Antibody Fv variants against a DUF1330 domain-containing protein

Target, a bacterial DUF1330 domain-containing protein: MSAFVIFDVDIHNPERYQDFIREVKPAIESAGARYLARGGPHKVHEGDWSPRRIVLIEFPSVQAWESFYNGPVYQGLKAVRDECSSARLVCVDGLAQ

Starting Fv, with heavy and light chains each numbered sequentially: VH: QITLKESGPTLVKPTQTLTLTCTFSGFLFTNSDIQLSWIRQPPGKALEWLASILAGDLKFNNPSLKSRLTVTKDTSKNQVVLTMTNMDPVDTATYYCARTEEDEKKLEVTGIWGQGTLVTVSS VL: DIQMTQSPSSLSTSVGDRVTITCRASQDISSALAWYQQKPGKAPKLLIYAASNLYSGVASRFSGSGSGTDFTFTISSLQPEDVATYFCQQARRSPQTFGQGTKLEIK

Folding the sequences together gives this model.
């Protein structure tokens, strides 16, 4: 079952963030995941919230995401992202097909 | 056929603001990993990266010039615009627009360049 | 910033000769290095990307190797149309930076 990871990222150092996004994409894709949305334009239709940069990623499973998230490759990259941004993220279990 | 074409003034006086436009065709600059960059080359010197913009809202500036550079896009006109304030004779250079994509192995490829436009900054 | 140092700064050799140009990064850039050819009054033309990958439409006499900090660009058999300036470029770390170039001439 696919899992969907949603990032909402507030970037305070874009030049350092460039280093992160360049490196994280091959790591994400090597984990068998694919980007579905990567910082494209968005519009809030309802609710009192203000997302910044939205990233949507499909993983093969929640377990695949959790293995990647807790692994040394992603944790190293997360340290870089934390230097230059503030992120909120959630993993959502997909529907059975 | 993918093309990039730089346009704008060729002569600018010191302290003026330079505005250059890169007009592109042959690809969509929406929902993609394509990056457009401004890169300059002073006569007889190395290339210098100035700024880049992704299809989303993400923009990057060379930190050494950050306060002087603004990059914007107008996807309805297939254009990316560079604005550079407080021009000085040392900014005399050929200004290029370049396109970076990924190959089938997800490696970055900056294979498409505009022909460049020479901007001279003098009194 | 990562400095890119090319060697030699200029080179004069004969048609058919093997040409070797080196590029050294001041920090580890893994394989994030490209090689460009530039003729006078023209934009750079990409030859090699990611240290060793030949760009589409580029002649097979051009090649690249290396990783980390030391990189080599090779023309196996120099042709008259290869007279140009050659640059390396790193894209591992922002800001991306370029070598000063190597001017290649025919004797």
């Amino acid at each position: 079952m696919s899992a969907f990871v949603i990032f909402d990222v507030d970037i305070h150092n874009p030049e350092r963030y460039q280093d992160f996004i360049r490196e994280v994409k091959p790591a994400i894709e090597s984990a068998g995941a694919r980007y579905l949305a990567r910082g494209g334009p968005h519009k809030v239709h309802e609710g009192d919230w203000s997302p910044r940069r939205i990233v949507l990623i499909e993983f093969p499973s929640v377990q695949a995401w959790e293995s990647f998230y807790n692994g040394p490759v992603y944790q190293g990259l997360k340290a870089v992202r934390d230097e230059c941004s503030s992120a909120r993220l959630v993993c959502v279990d997909g529907l059975a097909q | 056929q993918i093309t990039l074409k730089e346009s704008g003034p060729t002569l600018v006086k010191p302290t003026q603001t330079l505005t250059l436009t890169c007009t592109f065709s042959g690809f969509l600059f929406t929902n993609s990993d394509i990056q457009l960059s401004w890169i300059r080359q002073p006569p007889g010197k190395a290339l210098e990266w100035l700024a880049s913009i992704l299809a989303g809202d993400l923009k990057f500036n060379n930190p050494s010039l950050k306060s002087r550079l603004t990059v914007t896009k107008d996807t309805s006109k297939n254009q990316v615009v560079l604005t550079m304030t407080n021009m000085d004779p040392v900014d005399t250079a050929t200004y290029y627009c370049a396109r970076t994509e990924e190959d089938e192995k997800k490696l970055e490829v900056t294979g498409i360049w505009g022909q460049g436009t020479l901007v001279t900054v003098s009194s | 910033d990562i400095q890119m140092t090319q060697s030699p700064s200029s080179l004069s050799t004969s048609v058919g000769d093997r040409v070797t140009i080196t590029c050294r990064a001041s920090q580890d850039i893994s394989s994030a290095l490209a090689w460009y050819q530039q003729k006078p009054g023209k934009a750079p033309k990409l030859l090699i990307y990611a240290a060793s990958n030949l760009y589409s439409g580029v002649a097979s006499r051009f090649s690249g190797s290396g990783s980390g900090t030391d990189f080599t660009f090779t023309i196996s058999s120099l042709q008259p149309e290869d007279v140009a300036t050659y640059f390396c470029q790193q894209a591992r770390r922002s800001p991306q930076t370029f070598g000063q170039g190597t001017k290649l001439e025919i004797k």

All structures and binding outcomes here were computed, and none has been checked by experiment.

Round 1. Heavy D33K reversed a charge in CDR-H1, where Asp33 lay against target Lys25 and formed salt bridges with it and target Arg38. Against the starting design, the variant was predicted to bind far more weakly. It had no reliable pose, probably because a lysine would be repelled by the basic residues that had held the aspartate.

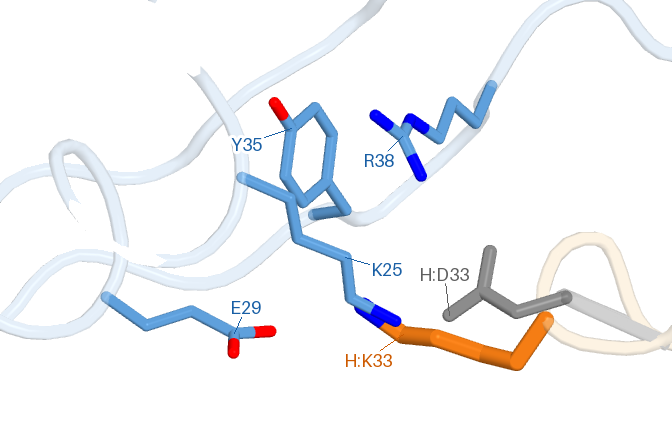
Heavy D33K laid onto the earlier pose, with the old side chain gray, the new one orange, and target Lys25, Glu29, Tyr35 and Arg38 blue. Only one of the repeated predictions is pictured each time, with dashes for its possible hydrogen bonds; the discussion ignores those that don't recur across predictions.

Round 2. Heavy L54G removed a CDR-H2 side chain that only grazed target Ile21. The swap decreased predicted affinity, and the Fv could not be placed with confidence. So faint a contact hardly explains the loss; the leucine may have supported a loop shape that glycine left too flexible.

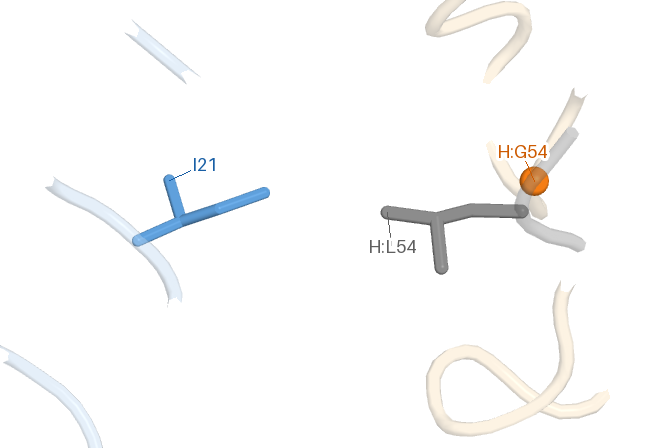
Heavy L54G beside target Ile21.

Round 3. Light S94K replaced a CDR-L3 serine that hydrogen-bonded to target Gln18 and, through the backbone, to target Asp19. The computed outcome for engagement was a loss. No dependable pose emerged, but a long lysine plausibly fitted poorly where a small polar residue had sat close to the target helix.

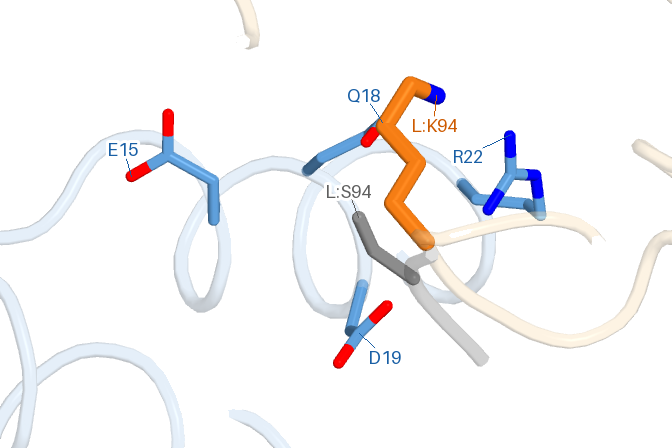
Light S94K laid onto the earlier pose, with target Glu15, Gln18, Asp19 and Arg22.

Round 4. Heavy F60H changed the CDR-H2 ring that rested on target Pro14 and Gln18. The predicted effect on binding was strongly detrimental, and the complex was left uncertain. Histidine is aromatic but smaller and more polar, so the patch seemed to need a hydrophobic face.

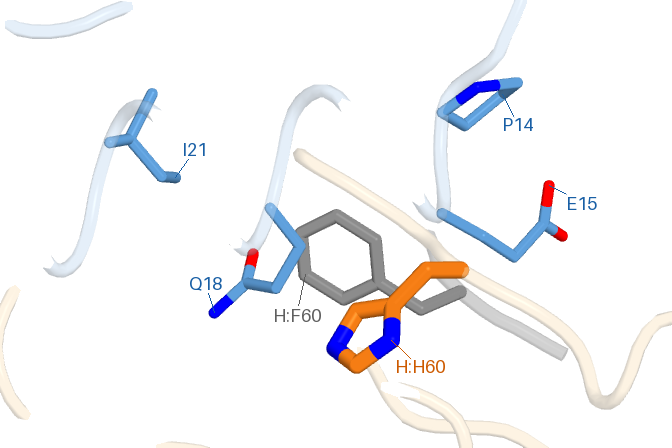
Heavy F60H with target Pro14, Glu15, Gln18 and Ile21.

Round 5. Heavy D33E lengthened the acid paired with target Lys25 and Arg38. With the running best as the baseline, predicted affinity stayed about level, and the swap was not kept. Heavy Glu33 bridged only to target Lys25, while heavy Ser32 now touched target Arg38 and hydrogen-bonded to its backbone. Negative charge apparently mattered more here than exact reach.

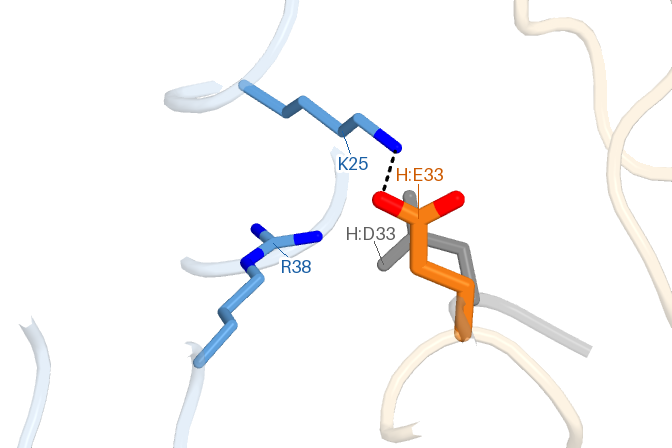
Heavy D33E with target Lys25 and Arg38.

Round 6. Heavy F60Q put an amide in place of the ring covering target Pro14 and Gln18. Engagement was expected to be severely impaired. No convincing binding mode was found, as might follow when a flexible, polar side chain has to stand in for a flat, nonpolar surface.

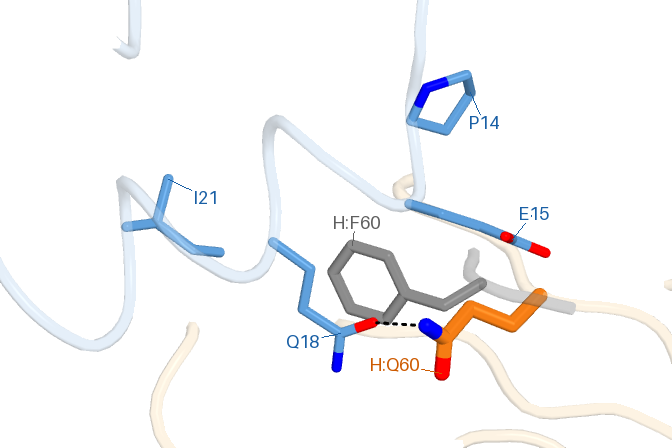
Heavy F60Q with target Pro14, Glu15, Gln18 and Ile21.

Round 7. Heavy G56D added an acid to CDR-H2, where glycine had just brushed target Gly39 and Gly40. The variant was predicted to bind more tightly and became the running best. Heavy Asp56 packed against target Gly39 and formed a salt bridge with target Arg53, the likely source of the gain. Elsewhere, heavy Glu102 paired with target Arg38, and heavy Lys106 reached target Lys25 and Pro26. Heavy Asp33 lost its bridge to target Lys25, and light Ser94 its hydrogen bond to target Gln18.

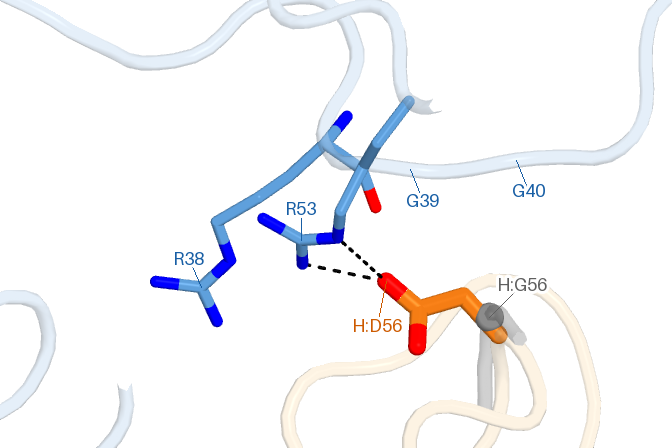
Heavy G56D with target Arg38, Gly39, Gly40 and Arg53.

Round 8. Heavy E108S shortened and neutralized the CDR-H3 glutamate that lay against target Arg22 in a salt bridge. The change sharply decreased modelled affinity, leaving no trustworthy pose. Serine presumably had neither the reach nor the charge to hold the arginine.

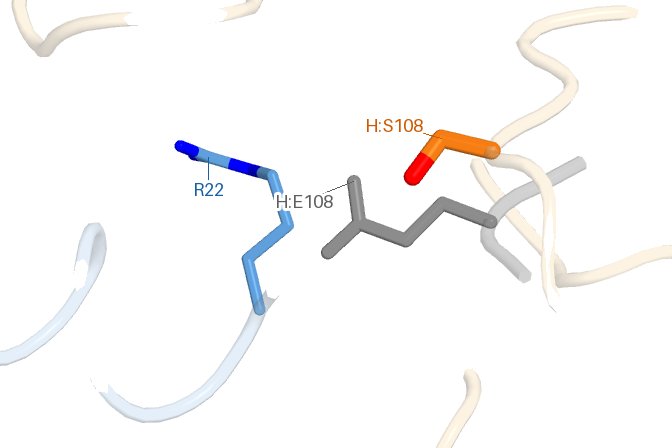
Heavy E108S beside target Arg22.

Round 9. Light R92E reversed the charge of a CDR-L3 arginine that packed and paired with target Glu23. The predicted outcome for engagement was a large loss. The Fv's placement was uncertain, but the simplest reading is that a valuable salt bridge had given way to acids facing each other.

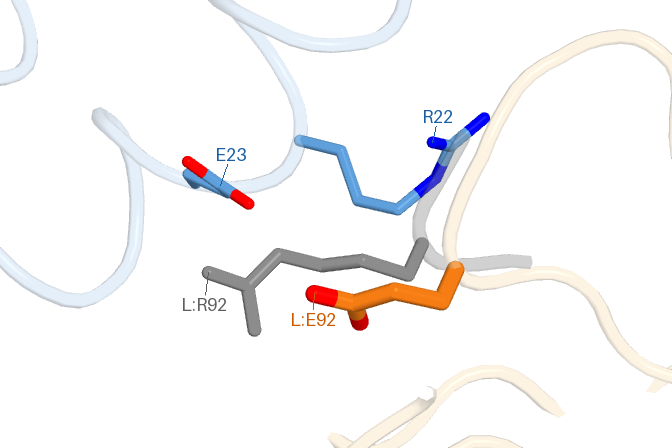
Light R92E with target Arg22 and Glu23.

Round 10. Heavy F60L substituted an aliphatic side chain for the ring, which in the running best touched target Pro14, Glu15 and Gln18. The computed effect on binding was detrimental. Leucine kept those partners, but heavy Leu58 shifted from target Tyr17 to Pro14, and heavy Glu102 lost its packing against target Lys25 and its bridge to target Arg38. Hydrophobicity seemed to preserve the pose without replacing the ring's fit.

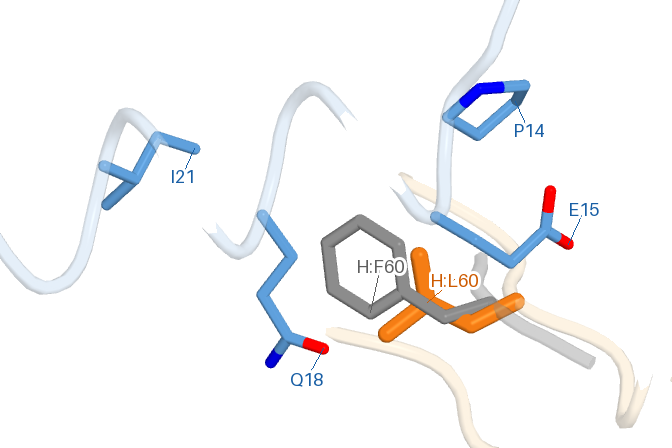
Heavy F60L with target Pro14, Glu15, Gln18 and Ile21.

Round 11. Heavy L54I moved the branch point of a side chain in glancing contact with target Ile21 and Arg53. Relative to the running best, it lowered predicted affinity. Isoleucine still skimmed target Ile21, and light Ser94 regained its hydrogen bond to target Gln18. These contacts do not explain the drop; branching near the backbone may have suited the loop less well.

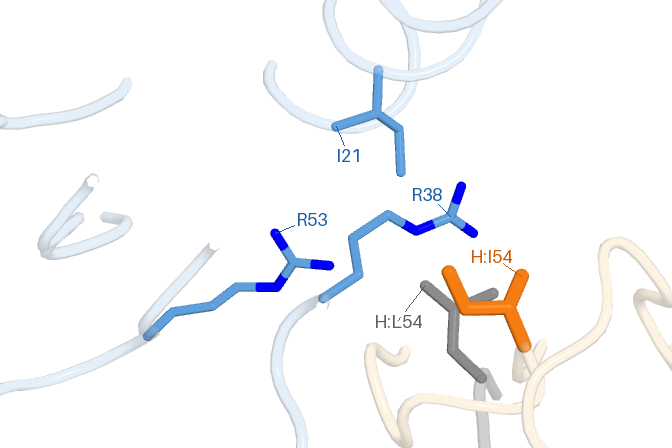
Heavy L54I with target Ile21, Arg38 and Arg53.

Round 12. Heavy K106D reversed a CDR-H3 charge lying across target Lys25, Pro26 and Glu29. Engagement was expected to be roughly preserved, and the running best stood. Aspartate formed a salt bridge with target Lys25 and still touched Pro26, but sat near the like charge of target Glu29. Heavy Asp33 and light Ser94 recovered earlier interactions, while heavy Glu102 and light Arg92 lost some contact. Between oppositely charged target residues, either charge probably brought both attraction and repulsion.

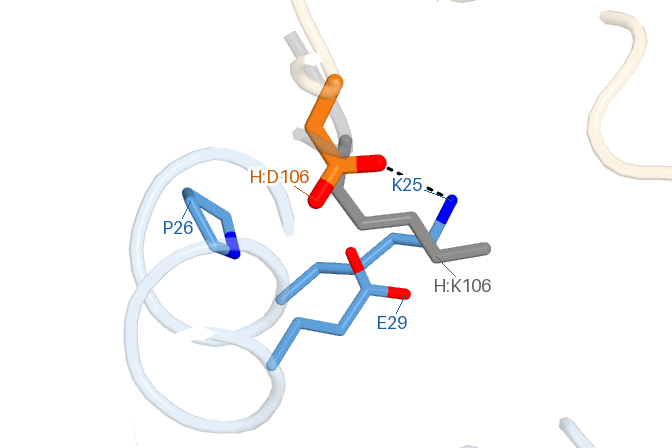
Heavy K106D with target Lys25, Pro26 and Glu29.

Round 13. Light R92F placed an aromatic ring where arginine had paired with target Glu23. The variant was predicted to bind much more weakly than the running best. Phenylalanine scarcely reached target Asp19 and Glu23, and heavy-chain contacts around target Lys25 and Arg38 rearranged. Since a neutral residue, like the acid before it, cost so much, the salt bridge itself appeared to matter.

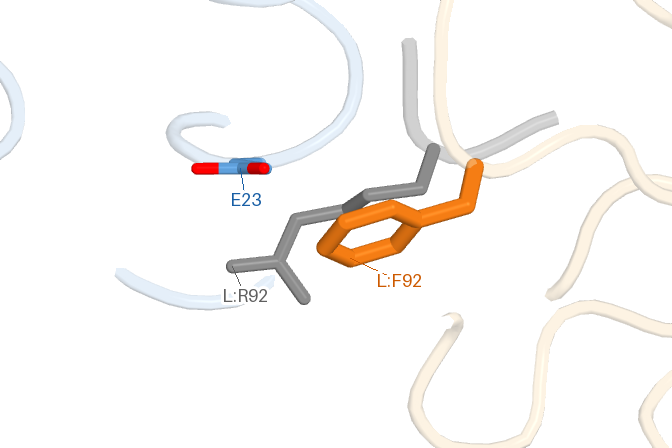
Light R92F beside target Glu23.

Round 14. Heavy E108Q exchanged the carboxylate paired with target Arg22 for an amide of similar size. The swap greatly decreased predicted affinity and gave no reliable complex. Taken with the serine variant, this suggested that length and hydrogen-bonding ability could not substitute for negative charge.

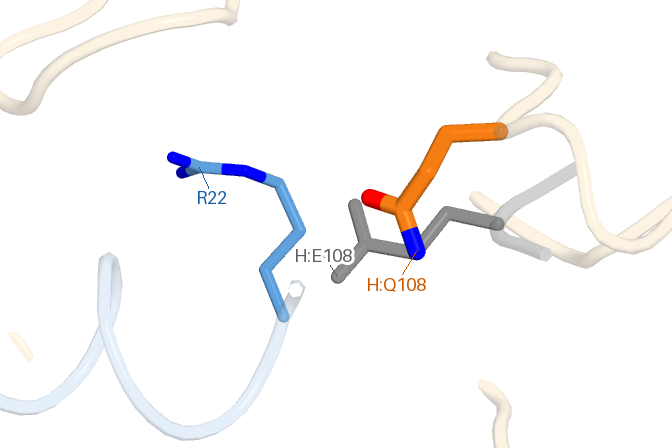
Heavy E108Q beside target Arg22.

Round 15. Heavy K105R kept the charge of a CDR-H3 residue that only skirted target Pro26 and Glu29. The computed outcome for engagement was an improvement, and the swap was carried forward. Arginine stayed just as peripheral, while target Gln18 traded a hydrogen bond with heavy Gln35 for one with light Ser94. The contacts offered no clear reason for the gain.

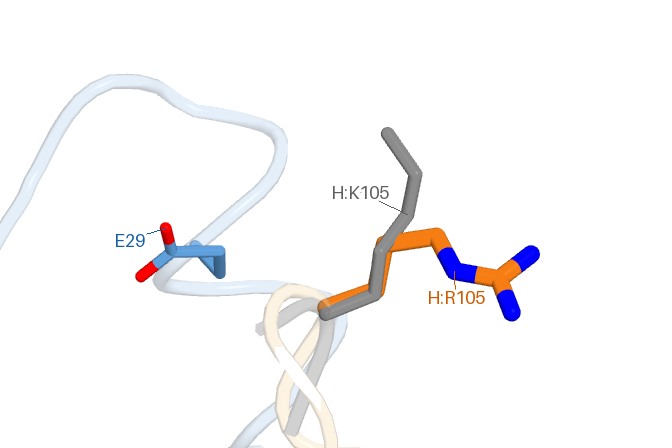
Heavy K105R beside target Glu29.

Round 16. Heavy F60Y added a hydroxyl to the ring seated on target Pro14, Glu15 and Gln18. The modelled effect on binding was detrimental. Tyrosine kept those contacts and also touched and hydrogen-bonded to target Arg22. Light Arg93 and Ser94 gained contacts around target Glu15 and Asp19, but light Ser94 released target Gln18 and heavy Leu58 left target Arg53. The added bonds may not have repaid the cost of burying a hydroxyl and shifting its neighbours.

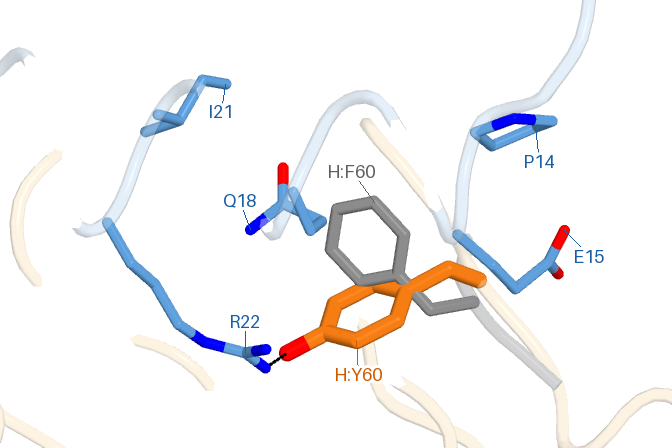
Heavy F60Y with target Pro14, Glu15, Gln18, Ile21 and Arg22.

Round 17. Heavy K106M removed the charge from the long side chain spanning target Lys25, Pro26 and Glu29. Engagement was expected to be enhanced, and the swap was kept. Methionine lay against target Lys25, Glu29 and Tyr35. It could probably use the tyrosine ring and the aliphatic stems of the charged residues without repelling either.

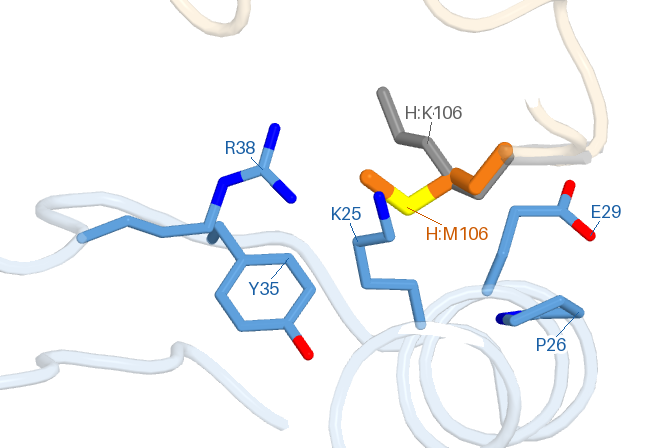
Heavy K106M with target Lys25, Pro26, Glu29, Tyr35 and Arg38.

The best design overall carried heavy G56D, K105R and K106M, and was predicted to bind far better than the start, with a confidently modelled interface.

Its sequence: VH: QITLKESGPTLVKPTQTLTLTCTFSGFLFTNSDIQLSWIRQPPGKALEWLASILADDLKFNNPSLKSRLTVTKDTSKNQVVLTMTNMDPVDTATYYCARTEEDERMLEVTGIWGQGTLVTVSS VL: DIQMTQSPSSLSTSVGDRVTITCRASQDISSALAWYQQKPGKAPKLLIYAASNLYSGVASRFSGSGSGTDFTFTISSLQPEDVATYFCQQARRSPQTFGQGTKLEIK

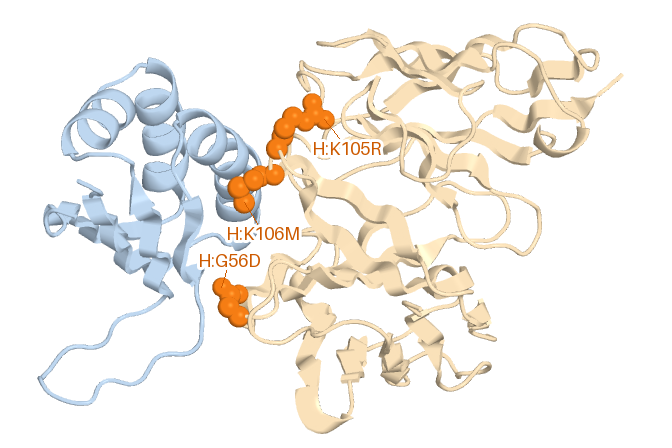
The whole final complex, with the target pale blue, the Fv pale orange and the side chains that differ from the start as orange spheres.

The predictions favored a binder that met the target's basic residues with heavy-chain acids: Glu108 for target Arg22 and Lys25, Asp33 for target Arg38, and Asp56 for target Arg53. Heavy Glu102, never varied, also bridged target Lys25 and Arg38. The light chain supplied the opposite charge, with Arg92 against target Glu23 and the untested Arg93 against target Asp19.

For packing, they favored phenylalanine at heavy 60 over target Pro14, Glu15 and Gln18, and a long, uncharged methionine at heavy 106 beside target Tyr35. A small polar serine suited light 94. Leucine at heavy 54 and arginine at heavy 105 were preferred despite making little direct contact. The changes most worth avoiding were a positive charge at heavy 33, loss of the acid at heavy 108 or the base at light 92, and histidine or glutamine at heavy 60. Even close substitutes, leucine or tyrosine at heavy 60 and isoleucine at heavy 54, lowered predicted affinity.